# Mutating a minibinder against a Corynebacterium MarR-type protein

Our target is an HTH marR-type domain-containing protein from Corynebacterium, or possibly one domain of it.

Here is the target: MQETKISLEGAPAASNDASEAPVILRSLLLSMKSCFDMVADTGESHEITPDEWLILDALRKHDGMTMSQLRQNTLSAGSSLTRAVDRMVSRSLVFREVGQADRRQVFVHISDLGRSYHDAMNGDLLILEQAIRDQFSNEDIAPHTFQALLEGIASLKH

And here is our starting minibinder: SFEEYIEETEEDFLDYMAYRAEEEGKDPYKLSLEEFLDFMKDFYSDALEEEENGEEALEELEEYGEELYYEFYGQ

Predicted starting complex, target first:
């Protein structure tokens, strides 16, 4: 019987096991939630949700996308994406156009009004973008390096 | 596989269905199951013809379509 057992048993084995936990993944999930909430808060005055902003942003960069292409650039899939696009069509932010060669192929395009909404929201989002960039300066991390790491994570396969 | 193809193109079908329903004067959010499946069969008609067993492919499409219908309208 040894009092040193208490020291050894008091050793942070659970802390050591906890240090092997997936802490990077947890941090990314919580950061994503925080960023989503900040974008959603910004979008309230523009009547644009984060997913709608991502749709407009994707179309701003590449006008004329099928829904399969949009899915890869947004947070939604399936019926949720279709409903989001439908709401945006009813608001004249985007519009549909069928393919000339194949009537079953439908493209989504950004409208002039959609461009105006995207420009206005992006103006407000630049304030958030700068706050994020300031975090990198505090940590001596180049913003382009961080963006490349995030893109690498986003391209991981299950 | 045919089911994987349907899964990969699901959003394209839903967009087609919404466009065609509106073109026909129908509300895409108030379609009957029969109307929904008719649009689905039209969208996938070429893929169905390419299947070795068309009867099995049609059954798979209708089963998937019914699940998608209730997901789309039941939410």
């Amino acid at each position: 019987m040894q009092e040193t057992k208490i020291s050894l048993e008091g050793a942070p084995a659970a802390s050591n096991d906890a240090s092997e936990a997936p802490v990077i993944l947890r941090s990314l999930l919580l950061s994503m939630k925080s960023c989503f909430d900040m974008v959603a808060d910004t979008g309230e005055s523009h009547e644009i949700t984060p997913d709608e902003w991502l749709i407009l942003d994707a179309l701003r960069k590449h006008d004329g996308m099928t829904m399969s292409q949009l899915r890869q650039n947004t947070l939604s899939a399936g019926s949720s994406l279709t409903r989001a696009v439908d709401r945006m069509v009813s608001r004249s932010l985007v519009f549909r156009e069928v393919g000339q060669a194949d009537r079953r192929q439908v493209f989504v395009h950004i409208s002039d009004l959609g461009r105006s909404y995207h420009d206005a929201m992006n103006g407000d989002l630049l304030i958030l973008e700068q706050a994020i960039r300031d975090q990198f300066s505090n940590e001596d991390i180049a913003p382009h390096t961080f963006q490349a790491l995030l893109e690498g994570i986003a391209s991981l396969k299950h | 596989s045919f089911e994987e193809y349907i899964e990969e193109t699901e959003e394209d079908f839903l967009d087609y269905m919404a466009y065609r329903a509106e073109e026909e004067g129908k509300d895409p959010y108030k379609l009957s199951l029969e109307e929904f499946l008719d649009f689905m069969k039209d969208f996938y008609s070429d893929a169905l013809e390419e299947e070795e067993n068309g009867e099995e492919a049609l059954e798979e499409l209708e089963e998937y379509g019914e699940e998608l219908y209730y997901e789309f309208y039941g939410q």

Every structure and every verdict on binding that follows comes from computation, and none from experiment.

## L48→I

We begin in the binder's second helix with L48→I. The predicted grip on the target neither tightens nor loosens. Neither the starting design nor this variant can be placed on the target with confidence, so we have no contacts to interpret. The starting design remains our parent, the best design so far, on which the next mutation is made.

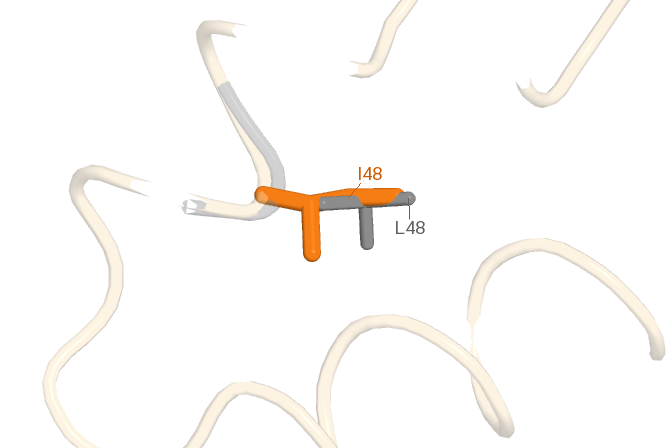
L48→I has no target residue near enough to draw; in these close-ups the old side chain is gray, the new one orange and target residues blue. Dashes in these pictures mark polar contacts in a single prediction; only those that persist from model to model count as bonds in the text.

## Y16→F

Next, Y16→F removes a hydroxyl from an aromatic ring in helix 1. Set against the parent, this variant is predicted to be an equivalent binder. Its position on the target is still uncertain, so we learn little about what the hydroxyl might do in a settled complex. We keep the tyrosine.

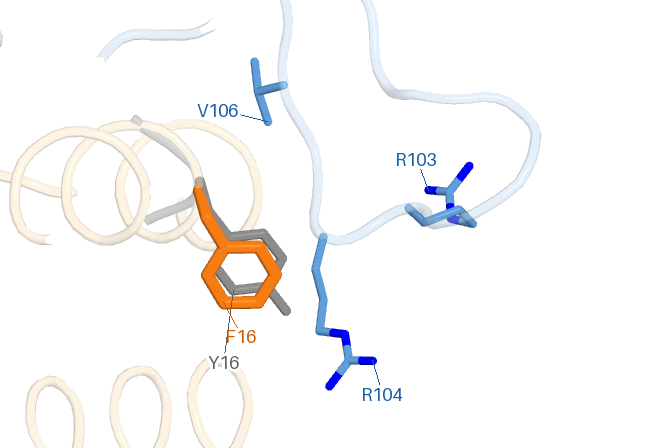
Y16→F, with target residues R103, R104 and V106.

## D15→M

One position earlier in helix 1, we apply D15→M, and binding is predicted to go up. We now have a complex reliable enough to read. The methionine rests against the target's M67, V85, R96 and V106, a largely nonpolar patch.

A flexible, hydrophobic side chain plausibly suits that patch better than a short carboxylate, which is costly to take out of water. That is an inference, since we have no trustworthy contacts for the aspartate. This variant becomes the parent.

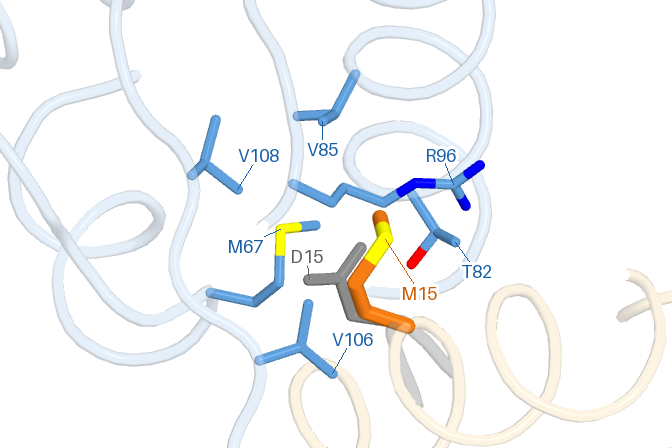
D15→M, among target residues M67, T82, V85, R96, V106 and V108.

## Y5→L

Near the start of helix 1, Y5→L trades a ring for a branched aliphatic side chain. Compared with the new parent, its computed binding is judged equivalent. Neither residue keeps up a contact with the target, which probably explains the indifference. Y5 stays.

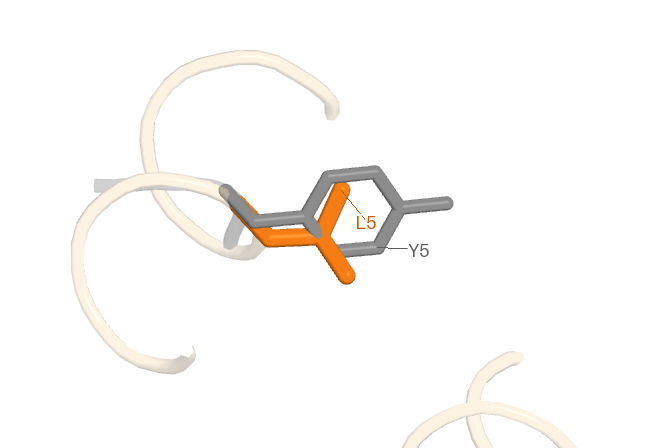
Y5→L, with no target residue close enough to show.

## A18→I

Now consider A18→I, about a turn along helix 1 from our methionine. The predicted grip tightens, and by a large margin. The alanine only grazes the target's R96, whereas the isoleucine lies against the target's D86. Over in helix 3, the binder's F72 also picks up packing against the target's R83.

A hydrophobic residue beside an aspartate may seem odd, but charged residues have carbon atoms to lean on too. The larger side chain likely fills space that alanine leaves open and helps seat the neighboring helix. We carry it forward, so the parent now has both M15 and I18.

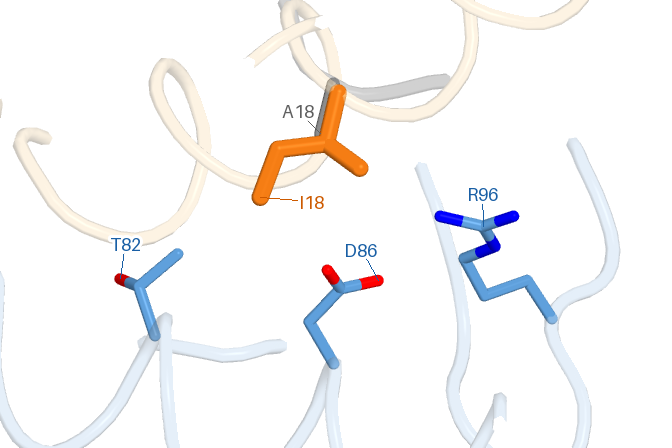
A18→I, beside target residues T82, D86 and R96.

## E59→A

In helix 3, E59→A removes a negative charge. The variant is modelled as binding about as well as the parent. Alanine is generally comfortable in a helix, but neither it nor the glutamate has a lasting contact with the target. We leave the parent as it is.

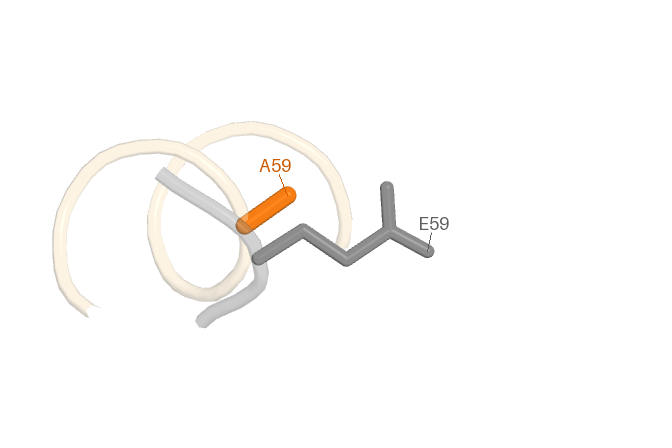
E59→A, with no target residue within drawing range.

## E60→I

Next door, if we apply E60→I, binding is expected to stay flat. This position also makes no consistent contact with the target, before or after. Isoleucine helps at position 18, but here it apparently has no target surface to cover, and we do not keep it.

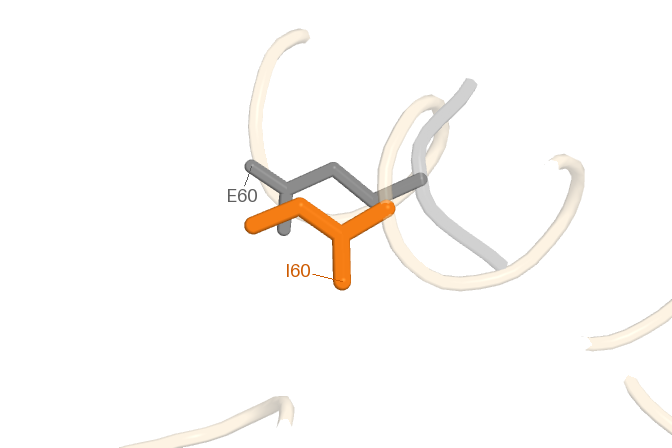
E60→I, with no target residue nearby to display.

## E8→N

Back in helix 1, E8→N makes the side chain shorter and neutral. Its computed binding comes out level with the parent's. This position does reach the target, through a backbone hydrogen bond with R71, and the bond is there with either residue. A contact that uses the backbone can survive a change of side chain, which may be why nothing shifts. We keep E8.

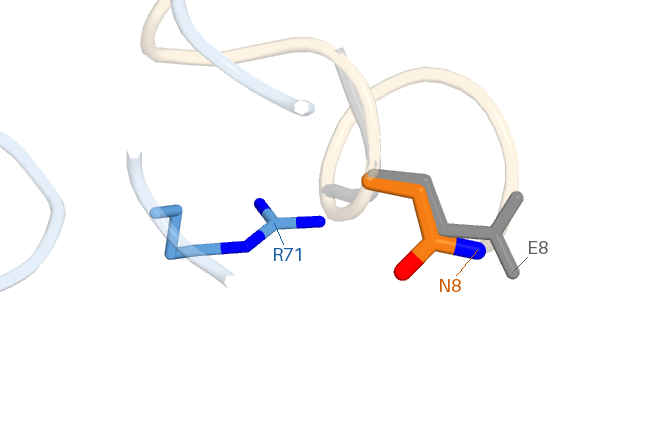
E8→N, next to the target's R71.

## E71→L

Toward the end of helix 3, we try E71→L. The modelled grip is neither firmer nor looser. The binder's glutamate just brushes the target's S79, and leucine does no more. The position seems too peripheral for a hydrophobic side chain to bury much surface, and the parent is unchanged.

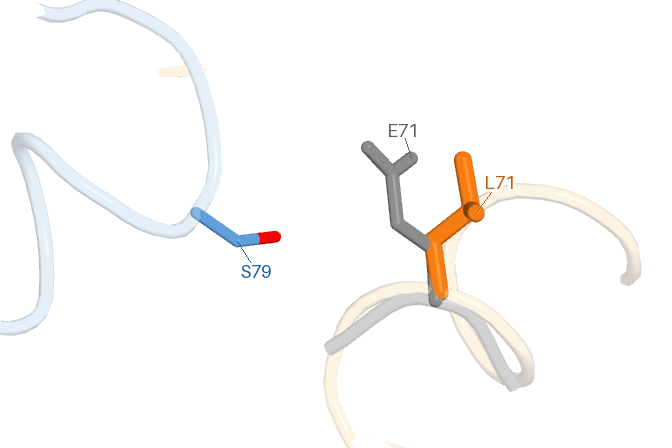
E71→L, with the target's S79.

## I6→L

I6→L moves the branch point of a side chain early in helix 1. Set beside the parent, this variant is an equivalent binder by prediction. Neither isomer engages the target in any steady way, so the interface presumably does not sense the difference in shape. I6 stays.

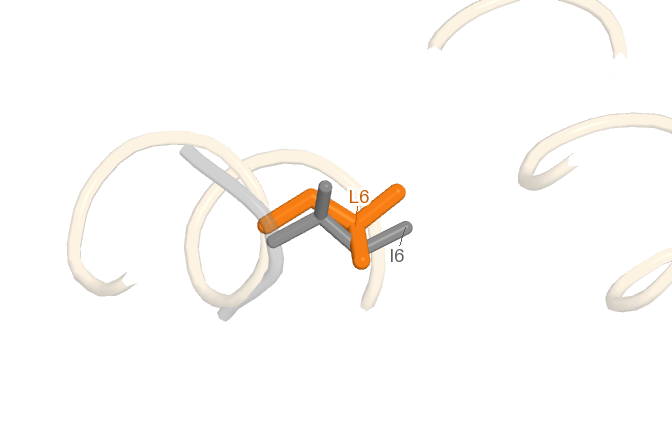
I6→L, with no target residue close enough to appear.

## L14→F

Suppose we enlarge the methionine's neighbor in helix 1 with L14→F. Binding is predicted to go down. The leucine sits against the target's T82; the phenylalanine keeps that contact and reaches G78 and S79 as well. Meanwhile, the binder's F72 loses its packing against the target's R83.

Notice that F72 also uses the target's S79 and T82. The new ring may crowd that shared surface and nudge F72 aside, so touching more of the target locally can cost something elsewhere. We stay with leucine.

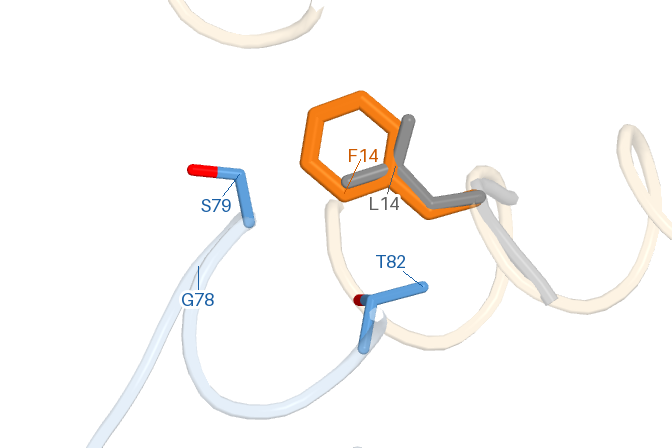
L14→F, alongside target residues G78, S79 and T82.

## Y16→E

We return to position 16 in helix 1, this time with Y16→E. Against the parent, its computed binding is judged worse. The tyrosine leans on the target's R104. The glutamate touches both R104 and V106, but forms no salt bridge with the arginine.

The contacts alone do not explain the loss. Perhaps a broad ring is a better partner for this arginine, or a carboxylate is uncomfortable beside the valine. The tyrosine is retained.

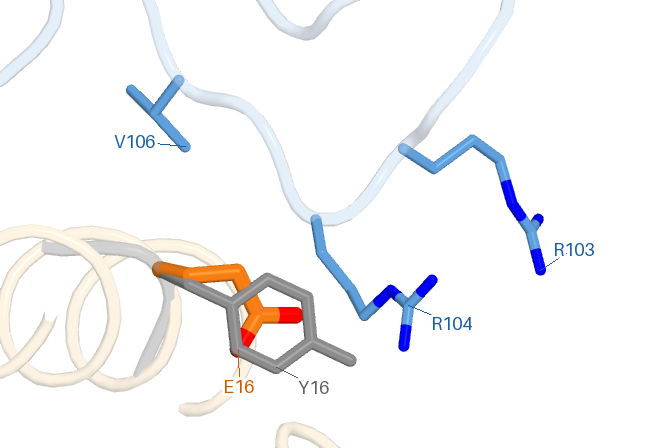
Y16→E, near target residues R103, R104 and V106.

## F72→K

In helix 3, F72→K replaces an aromatic ring with a flexible, positively charged chain. The predicted grip loosens dramatically. Phenylalanine lies across the target's S79, T82 and R83 and has a backbone hydrogen bond with R83. With lysine, only the hydrogen bond survives, and the binder's I18 also comes away from the target's D86.

The ring appears to anchor helix 3 on this target helix. Lysine lacks its flat face, and a positive charge may be unwelcome near R83. We keep F72.

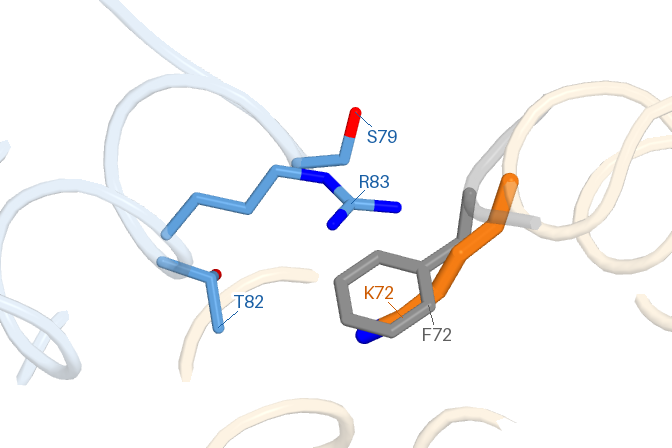
F72→K, facing target residues S79, T82 and R83.

## Y19→E

Y19→E puts an acid in place of another helix 1 tyrosine. This variant is predicted to bind on a par with the parent. Both residues pack against the target's V98, and the glutamate adds a salt bridge to the target's R96.

Why does that buy us nothing? Possibly the attraction only repays the cost of losing the ring and partly desolvating the charges. We do not carry it forward.

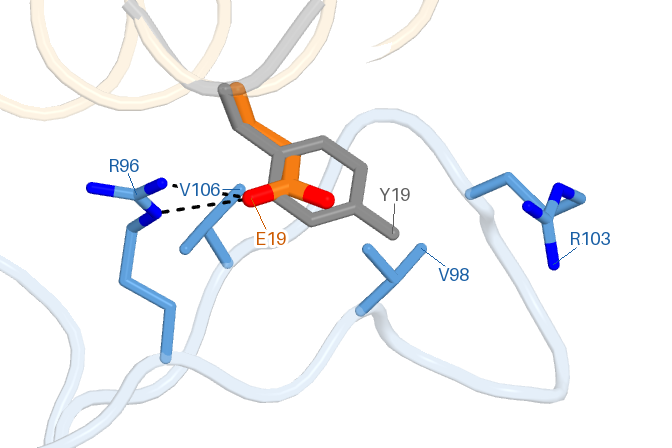
Y19→E, with target residues R96, V98, R103 and V106.

## E71→I

If we revisit the end of helix 3 with E71→I, binding is expected to hold steady. Like glutamate and leucine, isoleucine makes only glancing contact with the target's S79. Charged or hydrophobic, this position seems to contribute little, and the binder keeps its glutamate.

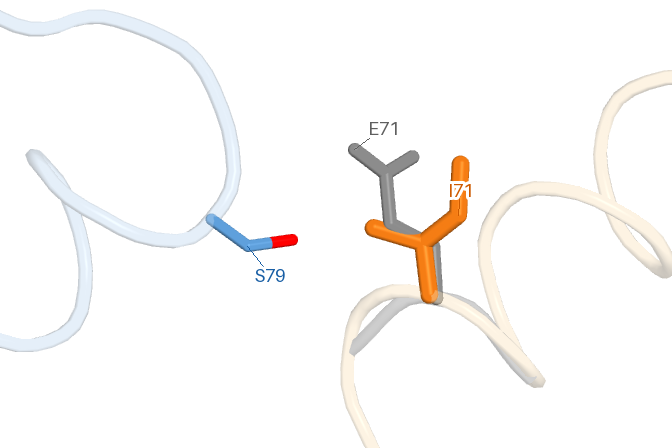
E71→I, beside the target's S79.

## M15→N

Now M15→N puts a short, polar amide in the middle of helix 1. Its computed binding falls below the parent's. Of the methionine's packing against the target's M67, V85, R96 and V106, asparagine retains only M67, while hydrogen bonding to R96 and the backbone of V106.

The neighbors adjust as well. The binder's Y16 gains contact with the target's V106 and its I18 with R96, but its E22 loses a salt bridge to R96. The new contacts apparently cannot repay these losses. With both aspartate and asparagine faring worse than methionine, we can infer that this site prefers nonpolar bulk. M15 stays.

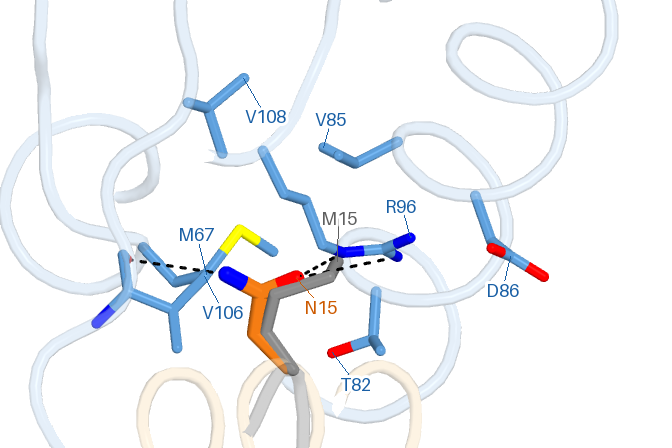
M15→N, among target residues including M67, V85, R96 and V106.

## I18→K

A turn further along helix 1 comes I18→K. The modelled grip becomes far looser. Isoleucine packs against the target's D86; lysine does too, while also touching T82 and forming a salt bridge with D86. But its charge lands close to the target's R96, which is also positive.

Elsewhere, the binder's loop residue Y29 loses its packing on D86, and its F72 loses R83. The binder's E22 is no longer close to the like-charged D86, but that relief is evidently not enough. Repulsion and disturbed packing probably outweigh the new bridge, and we keep isoleucine.

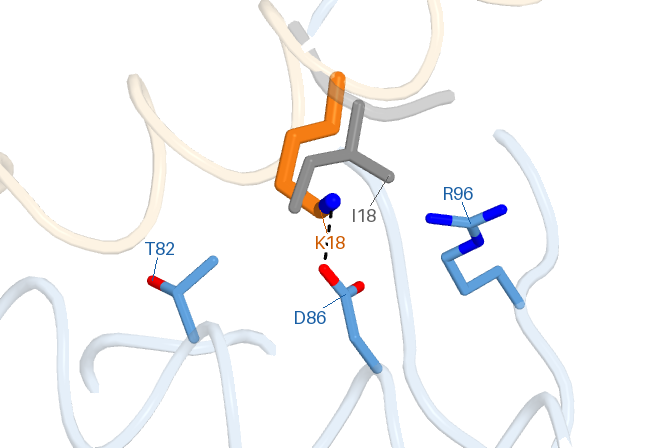
I18→K, with target residues T82, D86 and R96.

## E22→R

Late in helix 1, E22→R reverses a charge. Set against the parent, the variant is predicted to be an equally good binder. Glutamate forms a salt bridge with the target's R96 while sitting near the negative D86. Arginine does the mirror image, bridging to D86 while sitting near the positive R96. Either charge meets both attraction and repulsion, so the exchange plausibly cancels out. E22 remains.

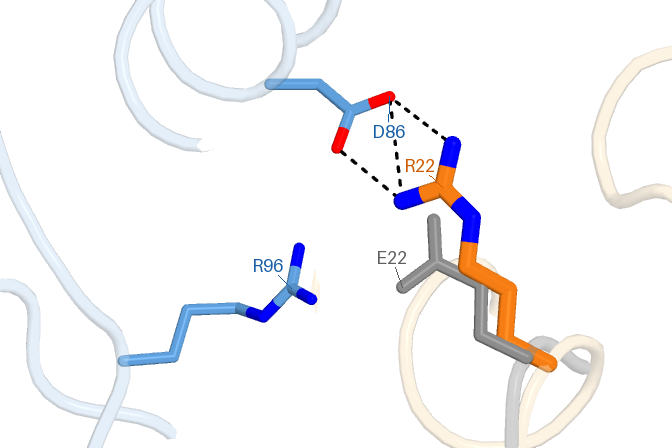
E22→R, with the target's D86 and R96.

## What this target wants from a binder

Our best design carries D15→M and A18→I, and is predicted to bind far better than the start, with a confidently modelled interface.

Here is its sequence: SFEEYIEETEEDFLMYMIYRAEEEGKDPYKLSLEEFLDFMKDFYSDALEEEENGEEALEELEEYGEELYYEFYGQ

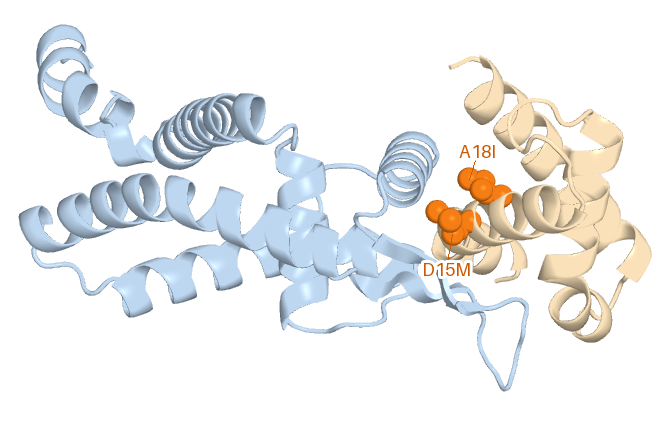
The whole final complex, with the target pale blue, the binder pale orange and the side chains from D15→M and A18→I as orange spheres.

The predictions favor an interface built on well-fitted packing from helix 1 and the end of helix 3. On the binder, that means a long nonpolar residue at 15 for the patch around the target's M67, V85 and V106, a branched hydrophobic residue at 18 against D86, and an aromatic ring at 72 across S79, T82 and R83. They also prefer leucine to phenylalanine at 14, and tyrosine to glutamate at 16.

Around that core lie contacts that no variant tests directly. The binder's E11 forms a salt bridge with the target's R71, its D12 hydrogen bonds to S68 and the backbone of M67, and its Y29 rests on R83 and D86. Its F43, S45 and D46 gather around the target's R104.

The predictions argue against short polar residues at binder position 15, lysine at 18 or 72, and added bulk that disturbs F72. They show no gain from the mutations at positions that scarcely reach the target. And they give us reason to be wary of salt bridges near the target's D86 and R96: with opposite charges side by side, a residue drawn to one can be repelled by the other.